# Side-chain preferences of an antibody Fv against a bacterial thioesterase domain

An exposed β-sheet poses a mixed chemical problem: nonpolar side chains lie among charged ones, and a binder must cover the former without leaving the latter buried and unpaired. The site studied here, on a bacterial thioesterase domain-containing protein, was such a surface, bordered by an acidic loop.

Target sequence: MSNDIMNYLDKDRFAAFVGIKLVEVKPGYAIARLEITDDHLNAVNIVQGGVIFTLADFAFAAASNSHGQVSLGINANISYFQPPQGKIITAIAKEVFINKKIASYNVEIFDEDEKIIARFTGMVYRKKDELPID

Starting Fv: VH: QVQLVQSGAEVKKPGASVKVSCKASGYTFTYTDIHWVRQAPGQGLEWMGYINPYFGETKYNEKFKGKATMTSDTSASTAYMELSSLRSDDTAVYYCARNIFSFYGLGYWGQGTTVTVSS VL: DIVMTQSPSTLSASVGDRVTITCKASQSVSNYLAWYQQKPGKAPKLLISDATRLRSGVPSRFSGSGSGTEFTLTISSLQPDDFATYFCQQLVSTPYTFGQGTKLEIK

A model of the two together, with the target as the first chain:
Amino acid sequence: MSNDIMNYLDKDRFAAFVGIKLVEVKPGYAIARLEITDDHLNAVNIVQGGVIFTLADFAFAAASNSHGQVSLGINANISYFQPPQGKIITAIAKEVFINKKIASYNVEIFDEDEKIIARFTGMVYRKKDELPID
Amino acid sequence: QVQLVQSGAEVKKPGASVKVSCKASGYTFTYTDIHWVRQAPGQGLEWMGYINPYFGETKYNEKFKGKATMTSDTSASTAYMELSSLRSDDTAVYYCARNIFSFYGLGYWGQGTTVTVSS
Amino acid sequence: DIVMTQSPSTLSASVGDRVTITCKASQSVSNYLAWYQQKPGKAPKLLISDATRLRSGVPSRFSGSGSGTEFTLTISSLQPDDFATYFCQQLVSTPYTFGQGTKLEIK
């Protein structure tokens, strides 16, 4: 199950383009990581907020789809606290609530010194369809 | 500041048991595994196992199955390791440690708890 | 179990020397390898994660290299504070075994 889900989630072409790596996925839980490159920086050489959002959104998608049902984001919010130190940022997604129709997640994002740099919340709609796992 | 503070030194007789605590602060306790590492006097480091406080999941080095029992109390942000049926060769320093978020490695360590087993 | 073998077991060197410590795995551990420094009576301190990533706050004279089965910790210019025992650890599969240690003695 977890191997097949990881392979499916690695098909996210935009996450791959950004350079996001899925580190771990378990029921309602995920860790994703990104190494910051020059392509991720804004005009003042600080990591672009959208990059942080994409990392969080990927971890959120991994955690929400970890149960095997197709789950589509219907709400997402991010608060940015501070720029990261170092070149690695990590998102940890945890499930807050789940029922047949909806689920809710918190994602915290850390720099390589484990200082929190952002917090993301999101909600998914859970479809009856199962993930197309090969 | 991330801290792991362990309970104090213990002197025990063979056959007794001991429970070492590891209180975590400065981070969300459920975000990482707590590992236990043994170091006998003058010896190297030996990985004993871990507990995941979020799931309650444990993984033991086979060498310590039946000897060590790892638990956690999420409300107290504390991990525990109990050693049973103590023998003199259980004399060692026992460390708790946690992994870091970004990379593979035990980035934060408790100060160690010396357990001495003597007649 | 994956056996981690360090060499040498003891190394004597002078301040300013370049020193190299080797860690060999009995099977591939990819880059899931950490290096630790331990001073007497103290807990280990993580120096390097993922074989090559220097931890924040660790002096830049420390570096790690290697992948797969053979790994190296290098101190480019030895300082008095570097007297310690060094350990590698693989983190690819449980049990997460350590090497036996290398004691670095400063002449």

All structures were modeled, and every effect on binding is a prediction rather than a measurement. Binder residues carry the prefix VH or VL and are numbered sequentially along each chain. Each round was compared with the working design, the best variant up to that point.

## CDR-L2 and CDR-H3 along the acidic loop

With VL R53K, in round 1, the predicted hold on the target was essentially unchanged. The arginine had formed salt bridges with target E35 and E112 and rested against I88, whereas lysine found no lasting partner. The contacts did not explain why this loss cost so little. Arginine was retained.

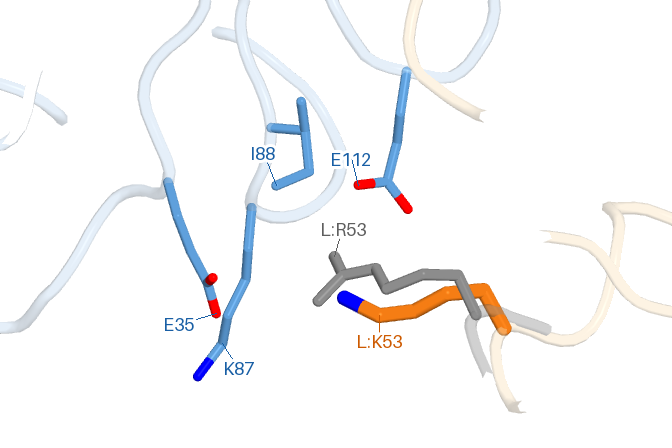
VL R53K near target E35, K87, I88 and E112, with the old side chain gray, the new one orange and target residues blue. Dashes in these pictures mark polar contacts in a single prediction; a bond that most other predictions lack is treated as absent in the text.

When introduced in round 2, VH F101R impaired predicted binding and was dropped. The phenylalanine had lain against target I92, F110 and E114, with a backbone hydrogen bond to E114. The arginine variant could not be placed reliably, perhaps because a charged group suited the nonpolar I92 and F110 poorly.

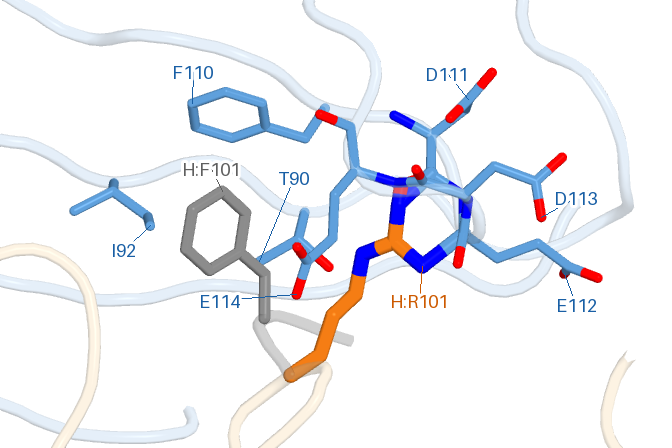
VH F101R beside target T90, I92, F110 and the loop from D111 to E114.

For VH F101S, in round 3, modeled binding suffered, and phenylalanine stayed. No dependable complex emerged. Serine was probably too small and polar to replace the ring over target I92 and F110.

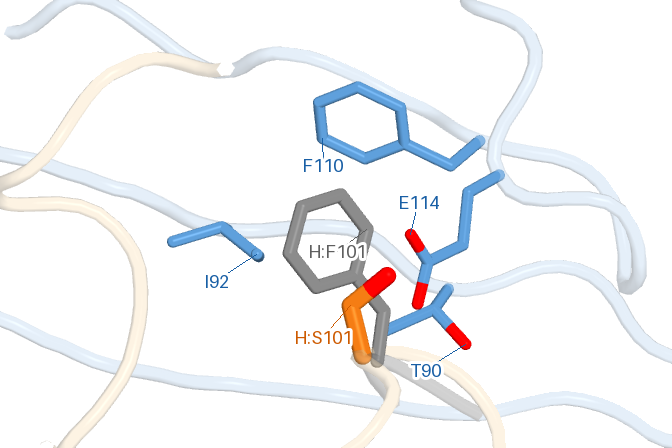
VH F101S with target T90, I92, F110 and E114.

Where VH Y108N was made, in round 4, predicted affinity was roughly preserved. The tyrosine had leaned on target E114, while asparagine made no persistent contact, suggesting that this interaction contributed little. The swap was not adopted.

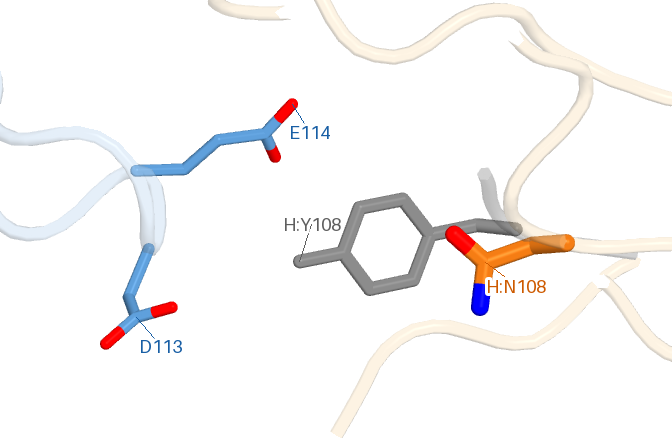
VH Y108N near target D113 and E114.

Following VH S102W and VL S56Y, in round 5, the Fv was expected to bind less tightly. VH S102 had fitted against target I88 and E112, with a hydrogen bond to T90 and a backbone hydrogen bond to R33. VL S56 had hydrogen-bonded to target D113. The variant had no reliable binding geometry. Either large ring might have crowded its site, but their effects could not be separated, and both serines stayed.

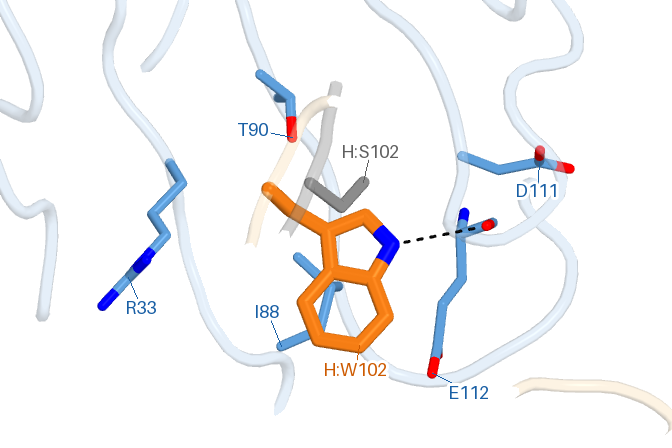
VH S102W among target R33, I88, T90, D111 and E112.

## CDR-H1 and CDR-H3 over the sheet

The VH Y31W swap of round 6 hurt predicted binding and was set aside. Tyrosine had covered target I92, K94, E108 and F110 and hydrogen-bonded to E108. The tryptophan variant could not be positioned with confidence, possibly because the bulkier indole did not fit there.

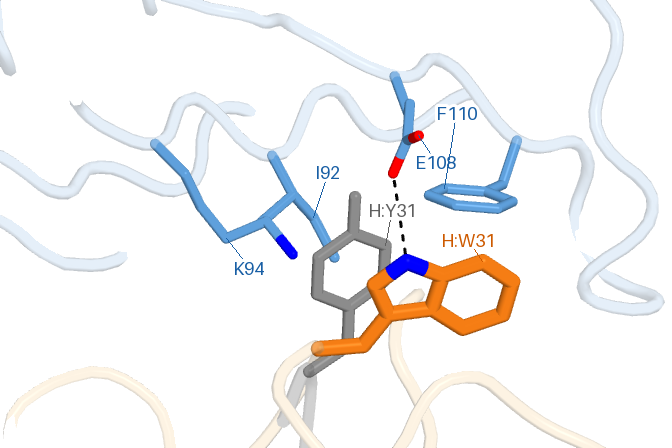
VH Y31W with target I92, K94, E108 and F110.

With VH F101L, in round 7, the computed hold stayed about the same, so phenylalanine remained. Leucine kept the contacts with target F110 and E114, including the backbone hydrogen bond, but lost I92. VH T30 also lost its backbone hydrogen bond to target K94. Set beside arginine and serine, leucine suggested that nonpolar bulk mattered here, even without a ring.

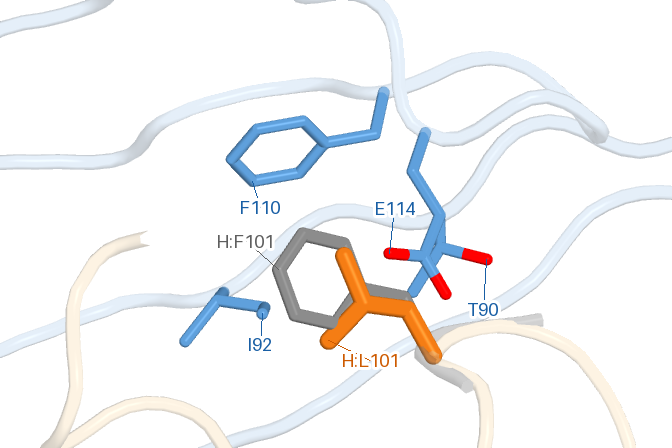
VH F101L beside target T90, I92, F110 and E114.

When introduced in round 8, VH F101Y improved predicted binding and entered the working design. Tyrosine preserved the contacts with target I92, F110 and E114 and added a backbone hydrogen bond with R33, although VH Y108 lost touch with target E114. The likely advantage was a ring that still covered the nonpolar patch while offering a hydroxyl to its polar surroundings.

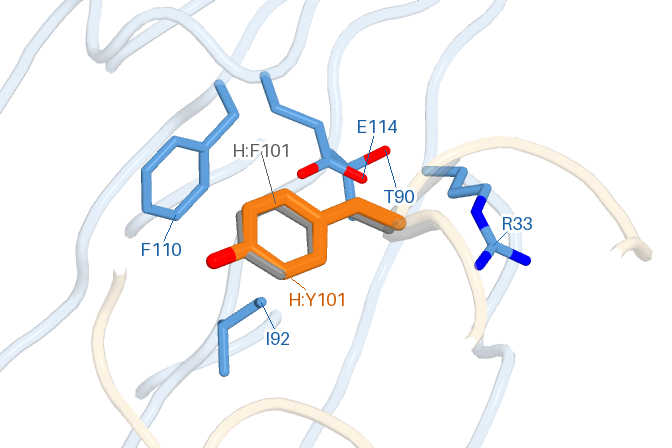
VH F101Y with target R33, T90, I92, F110 and E114.

For VH F103S, in round 9, modeled binding improved, and the swap was carried forward. The ring's contacts with target I88 and E112 gave way to a backbone hydrogen bond with R33. Target T90 lost its hydrogen bond to VH S102 but gained packing and a backbone hydrogen bond with VH Y101, and VL S56 picked up a hydrogen bond to target D113. The smaller residue may have let CDR-H3 settle more favorably on the sheet.

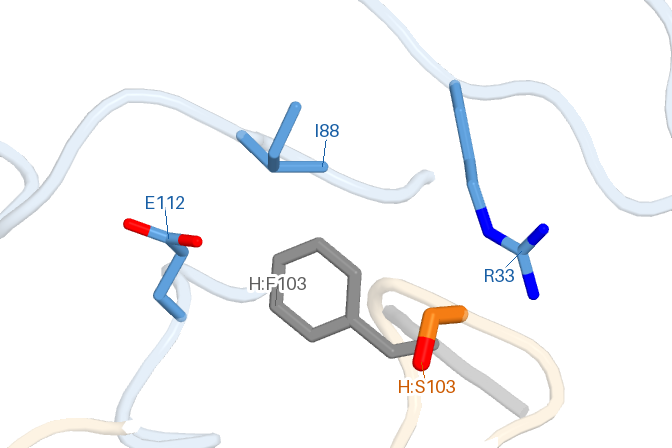
VH F103S near target R33, I88 and E112.

Where VH Y108P was made, in round 10, predicted affinity fell sharply, and tyrosine was kept. It had again been resting on target E114, whereas the proline variant gave no trustworthy complex. Because asparagine had been tolerated, the probable cause was proline's restricted backbone and missing amide hydrogen, which could distort the base of CDR-H3.

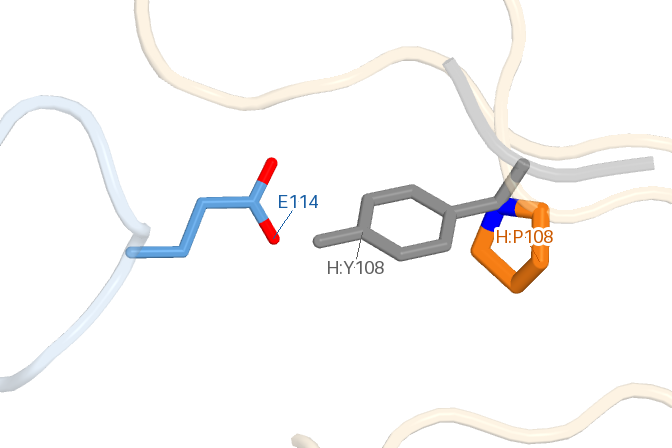
VH Y108P beside target E114.

Following VH I100K, in round 11, the Fv was expected to bind about as tightly as the working design, which was left unchanged. Isoleucine had only grazed target R33 and E114, and lysine merely brushed these and E112. A positive charge near the acidic loop thus produced no salt bridge.

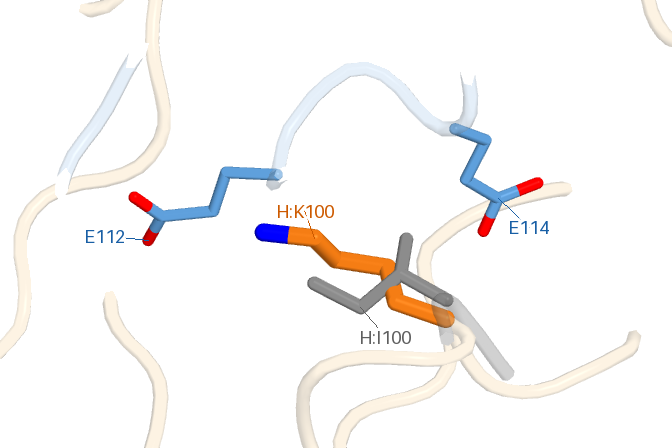
VH I100K near target E112 and E114.

The VH Y31N swap of round 12 helped predicted binding and was adopted. Asparagine still touched target I92 and formed a hydrogen bond with K94, giving up the ring's packing against K94, E108 and F110 and its bond to E108. VL S56 also lost its bond to target D113. Together with the tryptophan result, this suggested that a compact polar group suited the position better than broad aromatic coverage.

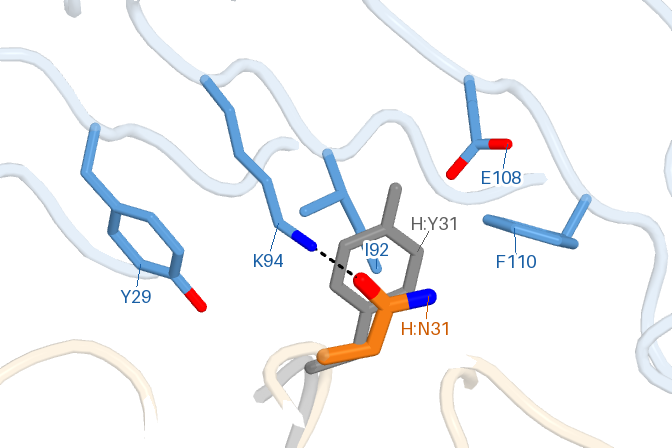
VH Y31N among target Y29, I92, K94, E108 and F110.

## CDR-H3 and the surrounding loops

With VH Y104T, in round 13, the predicted hold tightened, and threonine joined the working design. The tyrosine had contacted target V23, while threonine had no stable target partner. The contacts alone did not account for the gain.

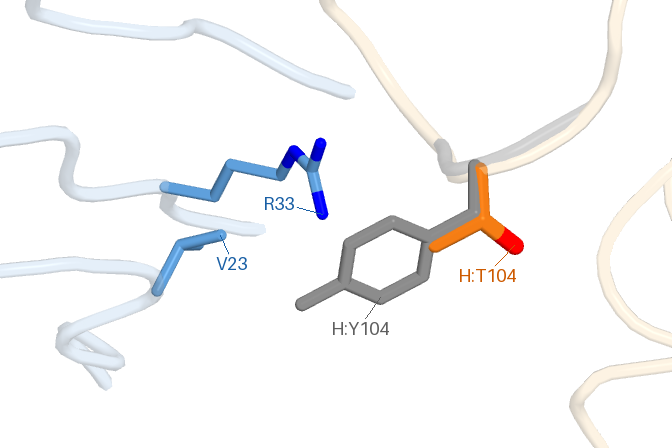
VH Y104T near target V23 and R33.

When introduced together in round 14, VH S103F and VL T52S severely impaired predicted binding, and neither was kept. VH F103 regained target I88 and E112, but the position's backbone hydrogen bond to R33 disappeared, as did that between VH Y101 and target T90. VL position 52 made no lasting contact with either side chain. Round 9 pointed to phenylalanine as the likelier cause, although a contribution from the VL swap could not be excluded.

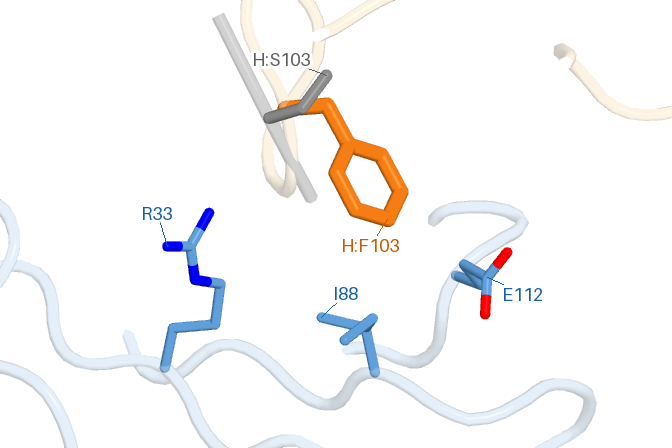
VH S103F with target R33, I88 and E112.

For VH I100L paired with VL V92Y, in round 15, modeled binding was largely unaffected, and the pair was not retained. Leucine skimmed target R33 and E114 just as isoleucine had, and neither residue at VL position 92 engaged the target steadily. Both positions appeared peripheral.

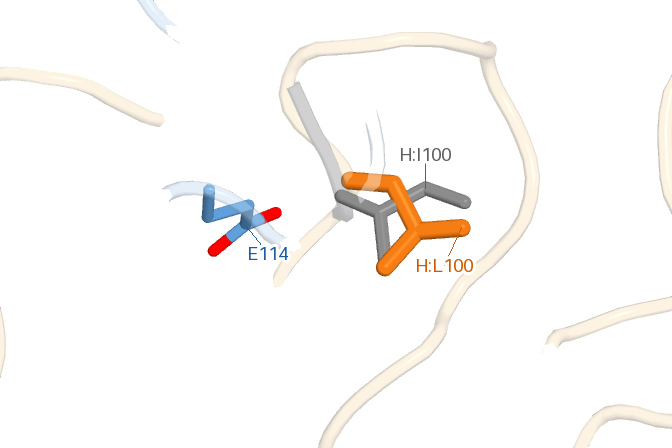
VH I100L beside target E114.

Where VH N52K and VH S103A were made, in round 16, predicted affinity climbed, and both were accepted. VH N52 had scarcely reached target E24 and K26, whereas the longer lysine formed a salt bridge with E24 and lay against K26. VH A103 kept only a faint contact with target R33 in place of serine's backbone hydrogen bond. The new charge pair was a plausible contributor, but neither swap was tested alone.

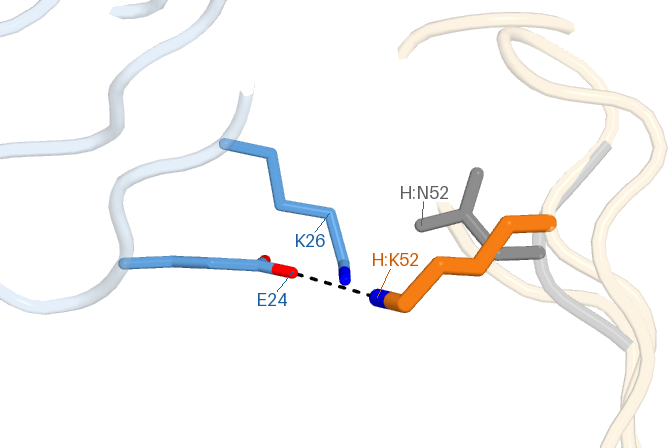
VH N52K near target E24 and K26.

## The assembled interface

The round 16 variant was the best overall, with a confidently modeled interface and far better predicted binding than the starting Fv. It differed from the start by VH Y31N, N52K, F101Y, F103A and Y104T.

Final Fv: VH: QVQLVQSGAEVKKPGASVKVSCKASGYTFTNTDIHWVRQAPGQGLEWMGYIKPYFGETKYNEKFKGKATMTSDTSASTAYMELSSLRSDDTAVYYCARNIYSATGLGYWGQGTTVTVSS VL: DIVMTQSPSTLSASVGDRVTITCKASQSVSNYLAWYQQKPGKAPKLLISDATRLRSGVPSRFSGSGSGTEFTLTISSLQPDDFATYFCQQLVSTPYTFGQGTKLEIK

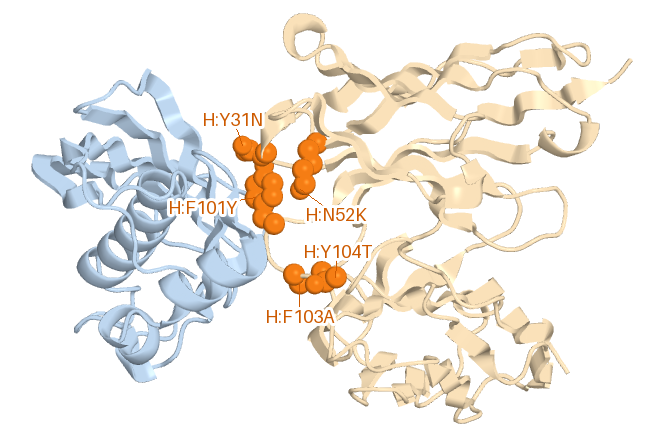
The final complex, with the target pale blue, the binder pale orange and side chains that differ from the start as orange spheres.

The predictions favored a sizable, largely nonpolar side chain at VH 101 over target I92 and F110, with tyrosine the best of those tried. Around it they favored smaller residues: asparagine at VH 31 bonding to target K94, serine or alanine at VH 103, and threonine at VH 104. VH S102 remained against target I88 and E112.

In the preferred model, complementary charges lined the site, pairing VH K52, E57 and R98 with target E24, K26 and E114, respectively. VL R53 bridged target E35 and E112, though lysine served about as well. The rings of VH Y54 and F55 covered target K26, Y29 and K94 but, like VH E57 and R98, were never varied.

The predictions disfavored arginine or serine at VH 101, large aromatics at VH 31 and 103, the combination of VH W102 with VL Y56, and, strongly, proline at VH 108.